# Reading a Protein Interface: A Minibinder Against an Archaeal Protein

## The chemical problem

The target was UPF0235 protein EU538_03895 from a Thorarchaeota archaeon, possibly a single domain of it. The site poses a mixed problem. Part of it is greasy, part carries positive charge, and part is the exposed edge of a β-strand whose backbone is looking for a partner. A binder has to satisfy all three at once, and a side chain that suits one region may be wrong a few residues away.

No binding was measured in this work: the structures and the effects of every change were both computed by a structure prediction model.

Target sequence: MIDEAIWKGDAGTFVRVVVKTQSREEELIAGVLPRFVEINLHSPARKGKANKELLKRFSDVVGCMMSEIAIASGHKSPEKILLIAGRDAEEIREILLENV

The starting design was a minibinder of 76 residues.

Starting binder sequence: DGKITIEVDVDDDTFTITFESEDGEVSITGSPKDEENMKKNAPSIAELLNAVFGKDYTEETVLKFIDKAYEELKKQ

Here is the predicted structure of the unmutated complex.
Amino acid sequence: MIDEAIWKGDAGTFVRVVVKTQSREEELIAGVLPRFVEINLHSPARKGKANKELLKRFSDVVGCMMSEIAIASGHKSPEKILLIAGRDAEEIREILLENV
Amino acid sequence: DGKITIEVDVDDDTFTITFESEDGEVSITGSPKDEENMKKNAPSIAELLNAVFGKDYTEETVLKFIDKAYEELKKQ
């Protein structure tokens, strides 16, 4: 079982995020914690809205196309797993830490 | 057991493919300008699907739904 916030897979980098919806915070990344990256989103918790904002803003931060990110979600869970195709885990970690 | 939906957003000119099951969902989003990149990433998408749902999806299946999604996007 992977118990890290950011880890390497065969085809890219996985990021475990926990999202806070309807946030007034302007910064996307609230923190990089040992087990997850804390994310602020303005959108409501409705499935399509939050995922769209996350995809758009997260891809901008890490410098990739939205199509390079896949999102896995549990039902009604604020926790999501992002797969960023072809990227290195340490590269992604450095970028996220620089944007806290 | 699994449900696969393709949703087109006319205002954003994007589609979203959602692979759903009892355990959760995996979604990918594409636009007209990233068709080739999306297809290149099909192996990565299959890896995520296998991690979430087990080995229910192959790269070939992922590519099939990507192709269909781009067809639907181009109809608008």
């Amino acid at each position: 079982m992977i118990d890290e916030a950011i880890w390497k897979g065969d085809a890219g980098t996985f990021v475990r995020v926990v999202v806070k919806t309807q946030s007034r915070e302007e910064e996307l990344i609230a923190g990089v914690l040992p087990r997850f990256v804390e994310i602020n989103l303005h959108s409501p918790a409705r499935k399509g809205k939050a995922n769209k904002e996350l995809l758009k803003r997260f891809s901008d931060v890490v410098g990739c196309m939205m199509s390079e990110i896949a999102i896995a979600s549990g039902h009604k869970s604020p926790e999501k797993i992002l797969l960023i195709a072809g990227r290195d885990a340490e590269e992604i970690r450095e970028i996220l830490l620089e944007n806290v | 057991d699994g449900k696969i939906t393709i949703e087109v957003d006319v205002d954003d000119d994007t589609f979203t493919i959602t692979f759903e099951s009892e355990d959760g969902e995996v979604s990918i989003t594409g636009s007209p300008k990233d068709e080739e990149n999306m297809k290149k990433n099909a192996p990565s998408i299959a890896e995520l699907l296998n991690a979430v749902f087990g080995k229910d999806y192959t790269e070939e299946t992922v590519l099939k739904f990507i192709d269909k999604a781009y067809e639907e996007l181009k109809k608008q």

In the starting model, binder strand 3 ran along the target strand containing A70 to S73. Binder E25 and S27 paired with it backbone to backbone, while V26 and I28 rested on A72 and A70. Acidic binder residues answered the target's lysines: D9 and D12 met K52, and E20 and E25 met K47. Binder helix 1 covered the greasy part, with L48 against F14, A70, A72 and L83. Close by, the backbones of binder S21, E22 and G24 hydrogen-bonded to target H75.

Each step below was tried on the best design so far. Before reading on from each substitution, try to guess how it fared.

## The face of helix 1

Step 1 made the substitution L48M, in the middle of helix 1. From what the model said, L48M likely diminished binding, and by a wide margin. L48 had touched F14, A70, A72 and L83; M48 kept only A70 and L83, and the whole binder shifted in its predicted pose. Strand 3 suffered too, as E25 lost its backbone pairing with S73. Methionine is also hydrophobic, so the likely lesson is that this spot depends on leucine's particular shape. The starting design stayed the best.

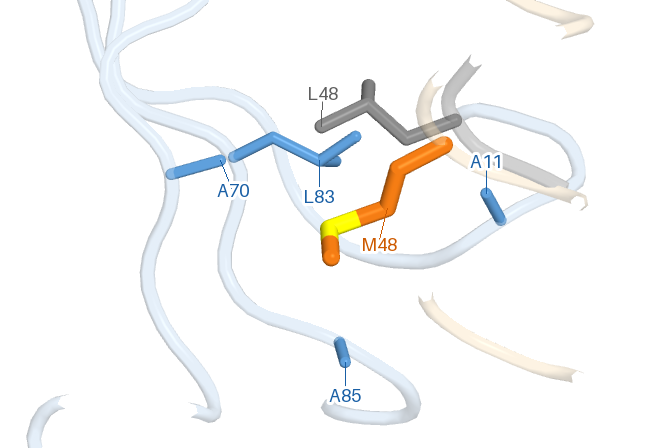
Close-up of L48M, with the old binder laid onto the new pose: old side chain gray, new one orange, and target residues A11, A70, L83 and A85 blue. In every panel, a dashed line is a polar contact in that particular model; the description keeps to bonds found in a majority of the models.

Step 2 made two substitutions near the start of the same helix, N37T and M38T. Our model suggested that the pair did not noticeably affect recognition of the target. N37 had rested on E68, and T37 touched both M65 and E68. M38 had rested on S67, and T38 stayed there and added a hydrogen bond, as threonine's hydroxyl allows. Strand 3 lost some contacts, including V26 on A72, and gained others around H75. The starting design was kept.

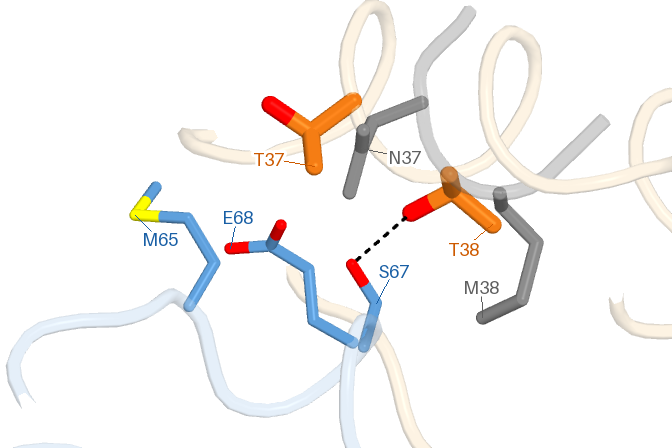
Close-up of N37T and M38T, with target residues M65, S67 and E68.

## The turn beside H75, and the helix again

Step 3 made the substitution S21Q, in the loop after binder strand 2. The S21Q variant was set against the best design so far, and its predicted binding was found to be far inferior. S21 had offered a backbone hydrogen bond to H75; with Q21 the model could no longer place the binder with confidence. Glutamine has the same backbone as serine, so the lost contact does not by itself explain the result. The starting design remained in place.

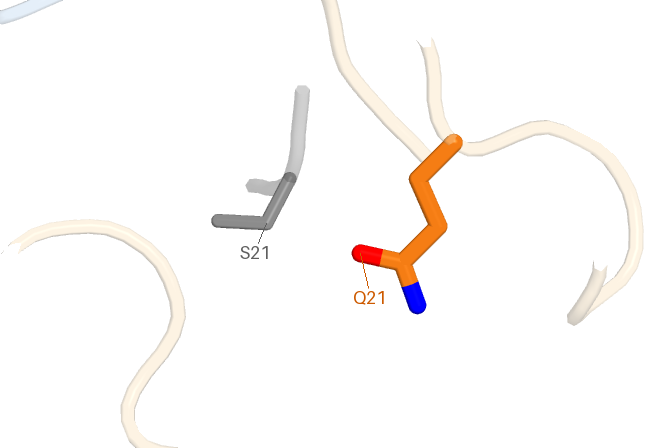
Close-up of S21Q, with the variant laid onto the earlier design's pose; no target residue is close enough to be drawn.

Step 4 returned to helix 1 with L48Q. From what the model said, L48Q likely diminished binding strongly. Of leucine's four contacts, Q48 kept only L83. The pose moved, E25 again lost its pairing with S73, and V26 came away from A72. Glutamine's polar end probably sits poorly among these mostly hydrophobic target residues. The starting design was still the best.

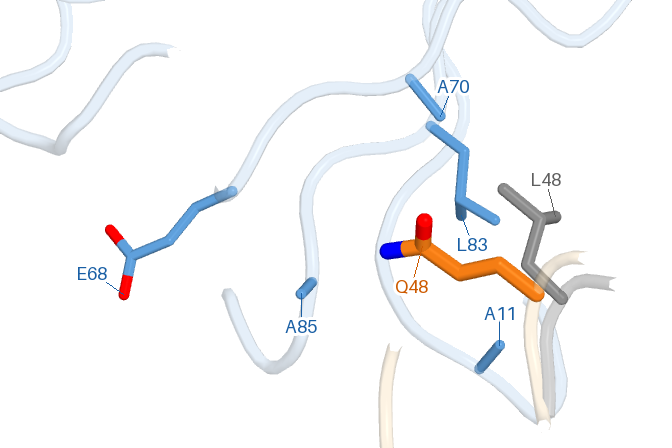
Close-up of L48Q, with the old binder laid onto the new pose and target residues A11, E68, A70, L83 and A85.

Step 5 made the substitution E22K, in the same loop as S21. Our model suggested that E22K severely hindered recognition of the target. The backbone of E22 had hydrogen-bonded to H75, and with K22 no trustworthy placement on the target emerged. That contact did not involve the side chain, but the swap also reversed a charge on a binder whose acids face target lysines, which may have mattered. The starting design was carried forward once more.

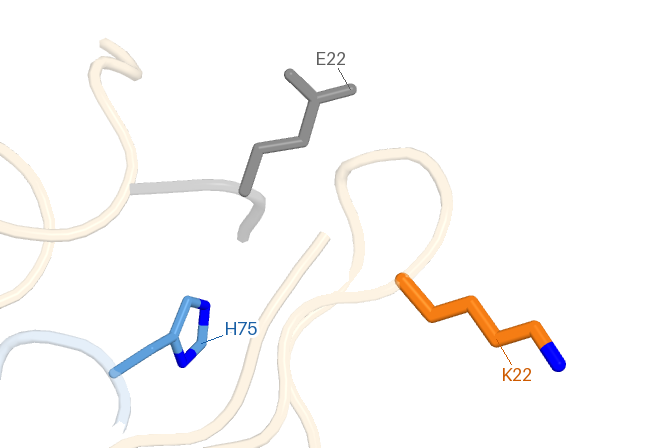
Close-up of E22K, with the variant laid onto the earlier design's pose and target residue H75.

Step 6 made the substitution G24N, where binder strand 3 begins. The G24N variant was set against the best design so far, and its predicted binding was found to be superior. G24 had given H75 a backbone hydrogen bond; N24 made only light contact with S73, G74 and H75. The clearer gain was next door, where E20 kept its salt bridge with K47 and also hydrogen-bonded to and packed against H75. L48, meanwhile, lost F14 and A70. The new E20 contacts may account for the improvement, though the trade was not one-sided. G24N was kept, and this became the best design so far.

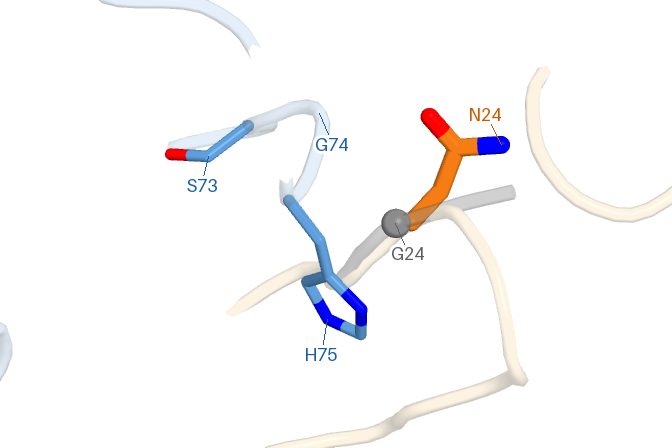
Close-up of G24N, with target residues S73, G74 and H75.

## Charges along the strands, and the helix behind them

Step 7 made two substitutions, E20Y on strand 2 and N24I on strand 3. From what the model said, the pair likely diminished binding by a large margin. E20 had held K47 through a salt bridge and H75 through a hydrogen bond, while N24 had touched its neighbors lightly. Neither new residue could be placed with confidence. Tyrosine carries no negative charge to pair with K47, a plausible cause, but the two changes were not separated. Both were dropped.

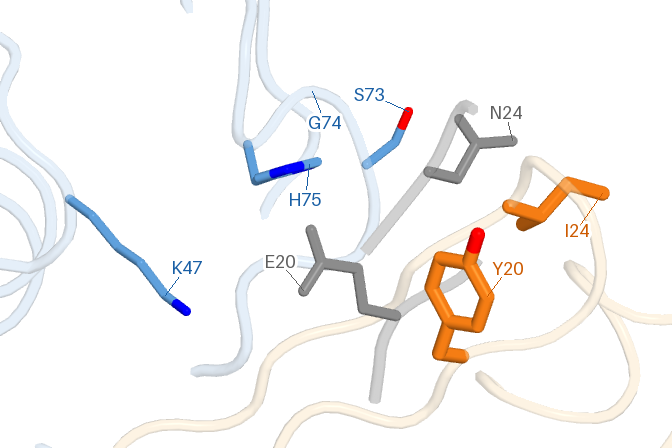
Close-up of E20Y and N24I, with target residues K47, S73, G74 and H75.

Step 8 made the substitution N41S, in helix 1. Our model suggested that N41S greatly hindered recognition of the target. In the best design so far, N41 made only glancing contact with S67, E68 and A85, yet with S41 the predicted placement lost its certainty. Such slight contacts do not explain so large an effect. N41 was retained.

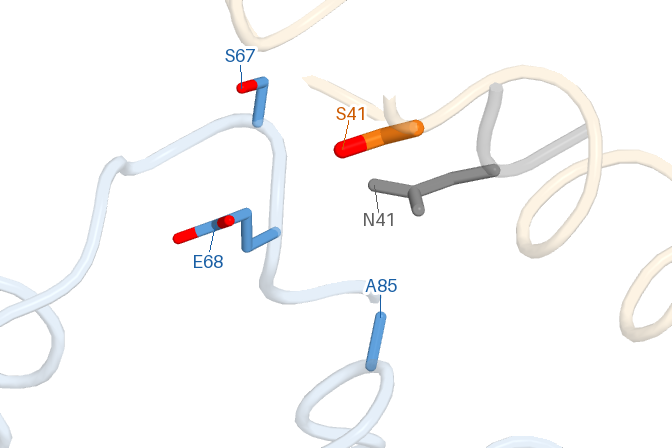
Close-up of N41S, with target residues S67, E68 and A85.

Step 9 made two neighboring substitutions on strand 3, E25K and V26E. The double variant was set against the best design so far, and its predicted binding was found to be far inferior. E25 had formed a salt bridge with K47 and paired with the backbone of S73, while V26 had rested on A72. With K25 and E26, no reliable pose was found. The likely trouble is that lysine now faced a target lysine and a charge replaced a greasy contact, though the shares of blame are unknown. The best design was unchanged.

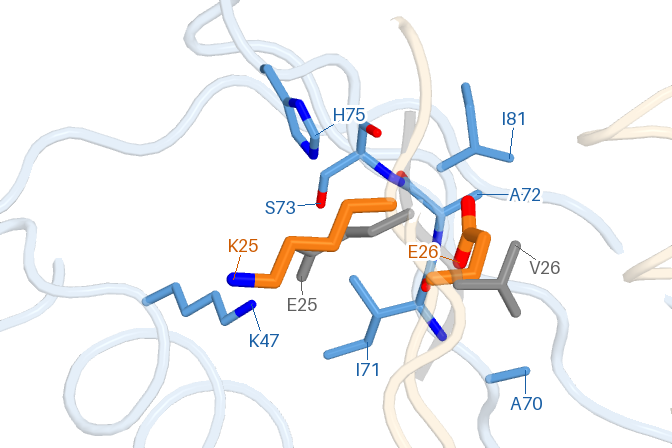
Close-up of E25K and V26E, with the variant laid onto the earlier design's pose and target residues K47, A70, I71, A72, S73, H75 and I81.

Step 10 made the substitutions E20S, on strand 2, and D23G, in the loop. From what the model said, the pair likely diminished binding heavily. E20 had bridged to K47 and bonded to H75, and D23 had paired with H75 backbone to backbone. Neither S20 nor G23 was confidently placed. Serine cannot supply the negative charge that K47 had met, which may be part of the reason, but D23G changed at the same time. Neither was kept.

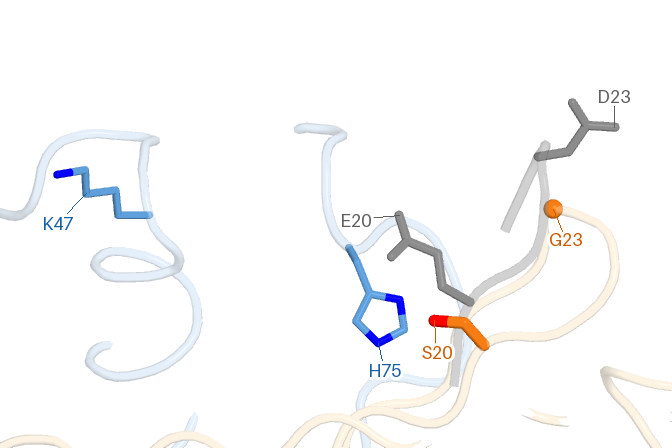
Close-up of E20S and D23G, with target residues K47 and H75.

Step 11 combined D23K, in the loop, with L48V, in helix 1. Our model suggested that the combination strongly hindered recognition of the target. K23 lost the backbone pairing with H75, while V48 still touched L83, as L48 had. Elsewhere, the salt bridges from D12 to K52 and from E20 to K47 disappeared. Losing two charge pairs fits a weaker predicted interface, but the result cannot be assigned to either substitution. The best design still carried only G24N.

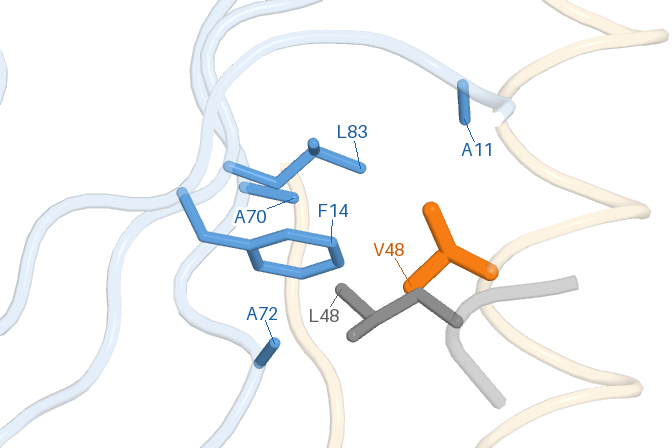
Close-up of L48V, with target residues A11, F14, A70, A72 and L83.

## Strand center and helix end

Step 12 paired S27M, in strand 3, with A51F, toward the end of helix 1. The double variant was set against the best design so far, and its predicted binding was found to be superior. M27 kept the backbone pairing with I71 and added contact with N51. F51 reached F14, where A51 had touched nothing steadily. N41 also regained a side-chain hydrogen bond to the backbone of S67, although T29 lost L55. Extra hydrophobic surface probably helped, but the two substitutions were never tested apart. Both joined G24N in the new best design.

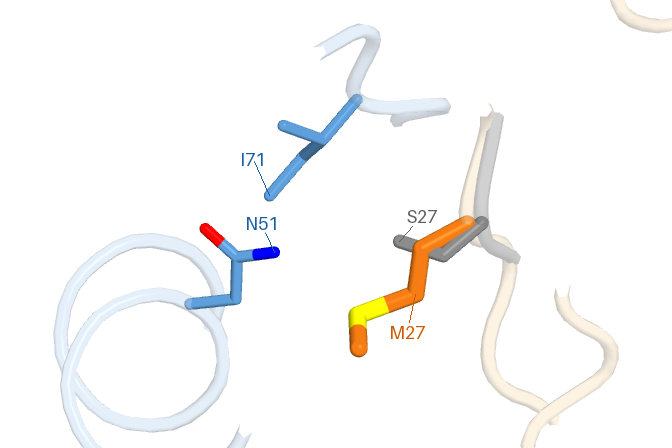
Close-up of S27M, with target residues N51 and I71.

Step 13 made the substitution S44A, in helix 1. From what the model said, S44A likely had almost no effect on binding. S44 had rested on A11 and A85; A44 kept both and added L83, while E25 lost its packing against K47. Alanine is small like serine, which probably explains the tolerance. S44 stayed.

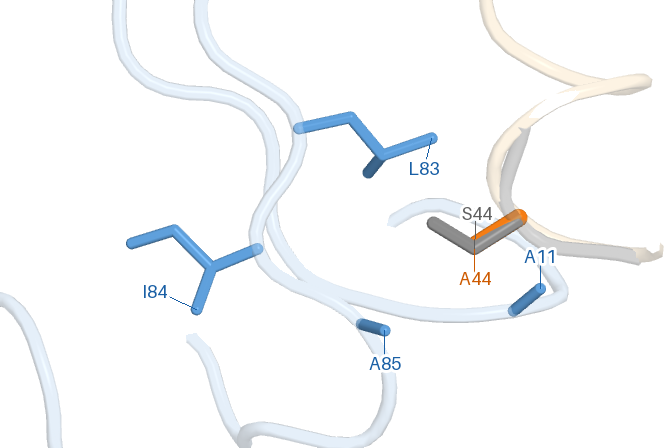
Close-up of S44A, with target residues A11, L83, I84 and A85.

Step 14 tried N41S again, now on the improved design. Our model suggested that this time N41S did not appreciably affect recognition of the target. N41 had hydrogen-bonded to the backbone of S67 and packed on A85; S41 only grazed S67, E68 and A85. The same substitution had been very costly in step 8, so its effect depended on the surrounding design, for reasons the contacts do not reveal. N41 was kept.

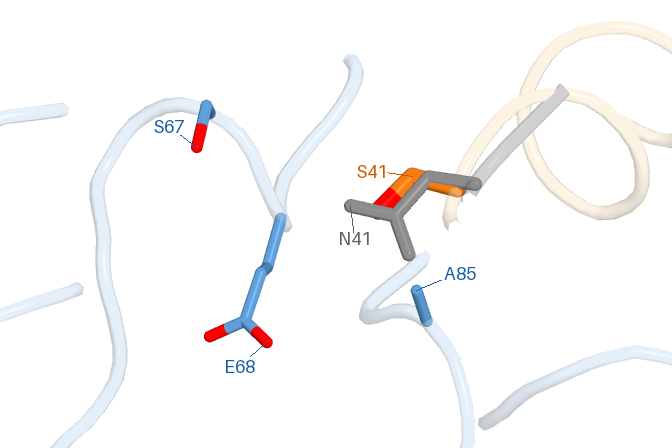
Close-up of N41S, with target residues S67, E68 and A85.

Step 15 made the substitutions D23T, in the loop, and S44V, in helix 1. The double variant was set against the best design so far, and its predicted binding was found to be far inferior. D23 had paired with the backbone of H75, and S44 had sat against A11 and A85. Neither replacement gave a dependable pose. Valine's extra bulk may not fit where serine and alanine did, but D23T could equally be responsible. Both were set aside.

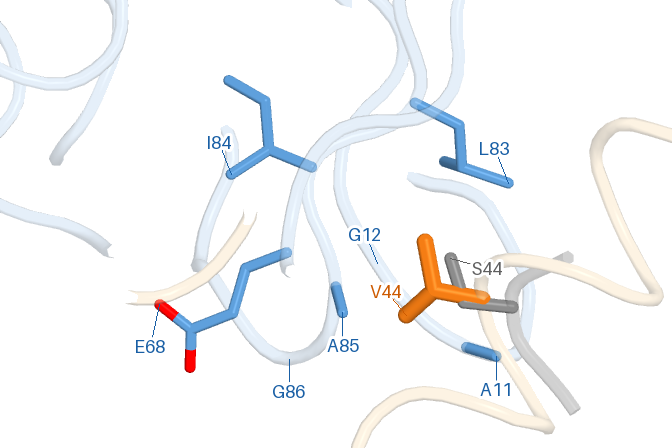
Close-up of S44V, with the variant laid onto the earlier design's pose and target residues A11, G12, E68, L83, I84, A85 and G86.

## Strand 2 and the charged edge

Step 16 made the substitution T16S, on strand 2. From what the model said, T16S likely had next to no effect on binding. Neither T16 nor S16 held any steady contact with the target, and the two side chains are chemically alike, so little change was to be expected. T16 remained.

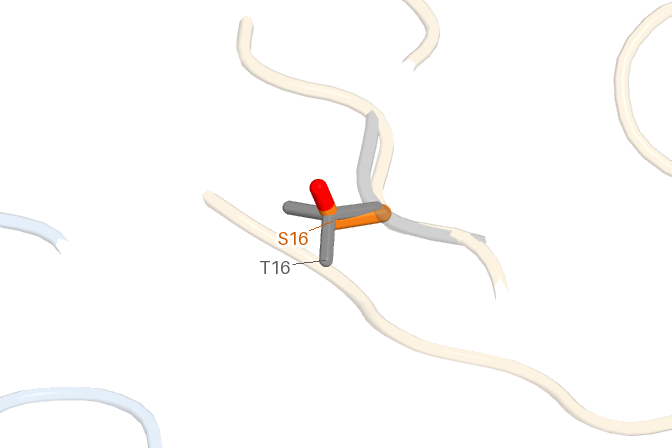
Close-up of T16S; no target residue is close enough to be drawn.

Step 17 made the substitution E25D, on strand 3. Our model suggested that E25D left recognition of the target about as it was. E25 had packed on K47 and formed a salt bridge with it; D25 lost both but kept the backbone pairing with S73 and gained a hydrogen bond to H75. E20 let go of H75, while T29 regained L55. These gains and losses may roughly cancel. E25 was kept.

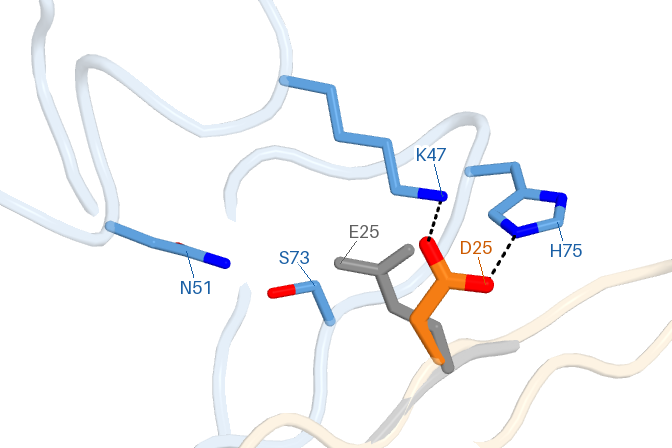
Close-up of E25D, with target residues K47, N51, S73 and H75.

The best design overall was therefore the one reached at step 12, carrying G24N, S27M and A51F. It was predicted to bind far better than the starting design.

Final binder sequence: DGKITIEVDVDDDTFTITFESEDNEVMITGSPKDEENMKKNAPSIAELLNFVFGKDYTEETVLKFIDKAYEELKKQ

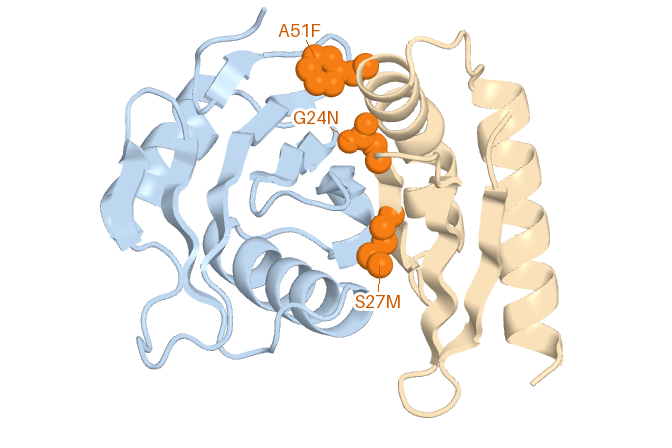
The whole final complex, with the target pale blue, the binder pale orange, and the side chains that differ from the start shown as orange spheres.

## What this target wants from a binder

The predictions favor leucine at binder position 48, facing A70, I71, A72 and L83 in the final model. Methionine and glutamine each did far worse alone, and valine did so alongside D23K. Toward the end of the helix, they favor phenylalanine at 51, against F14, together with methionine at 27, beside N51. That advice holds for the pair, since neither was tried alone.

Around K47, the predictions favor acids. At 20, tyrosine and serine both came with large losses, though always with a second change. At 25, aspartate served about as well as glutamate even without the salt bridge, while lysine failed in company with V26E. D9 and D12 face K52 in the final model, but were never varied.

Near H75, the predictions favor asparagine over glycine at 24, and advise leaving S21 and E22 alone. D23 is best kept too, though each of its replacements came with another change. Position 44 accepts serine or alanine, and valine there is suspect but unproven. Threonines at 37 and 38 were tolerated together, and N41 mattered in one context and hardly at all in another.

Above all, avoid placing positive charge opposite the target's lysines, or polar side chains in the greasy patch under L48.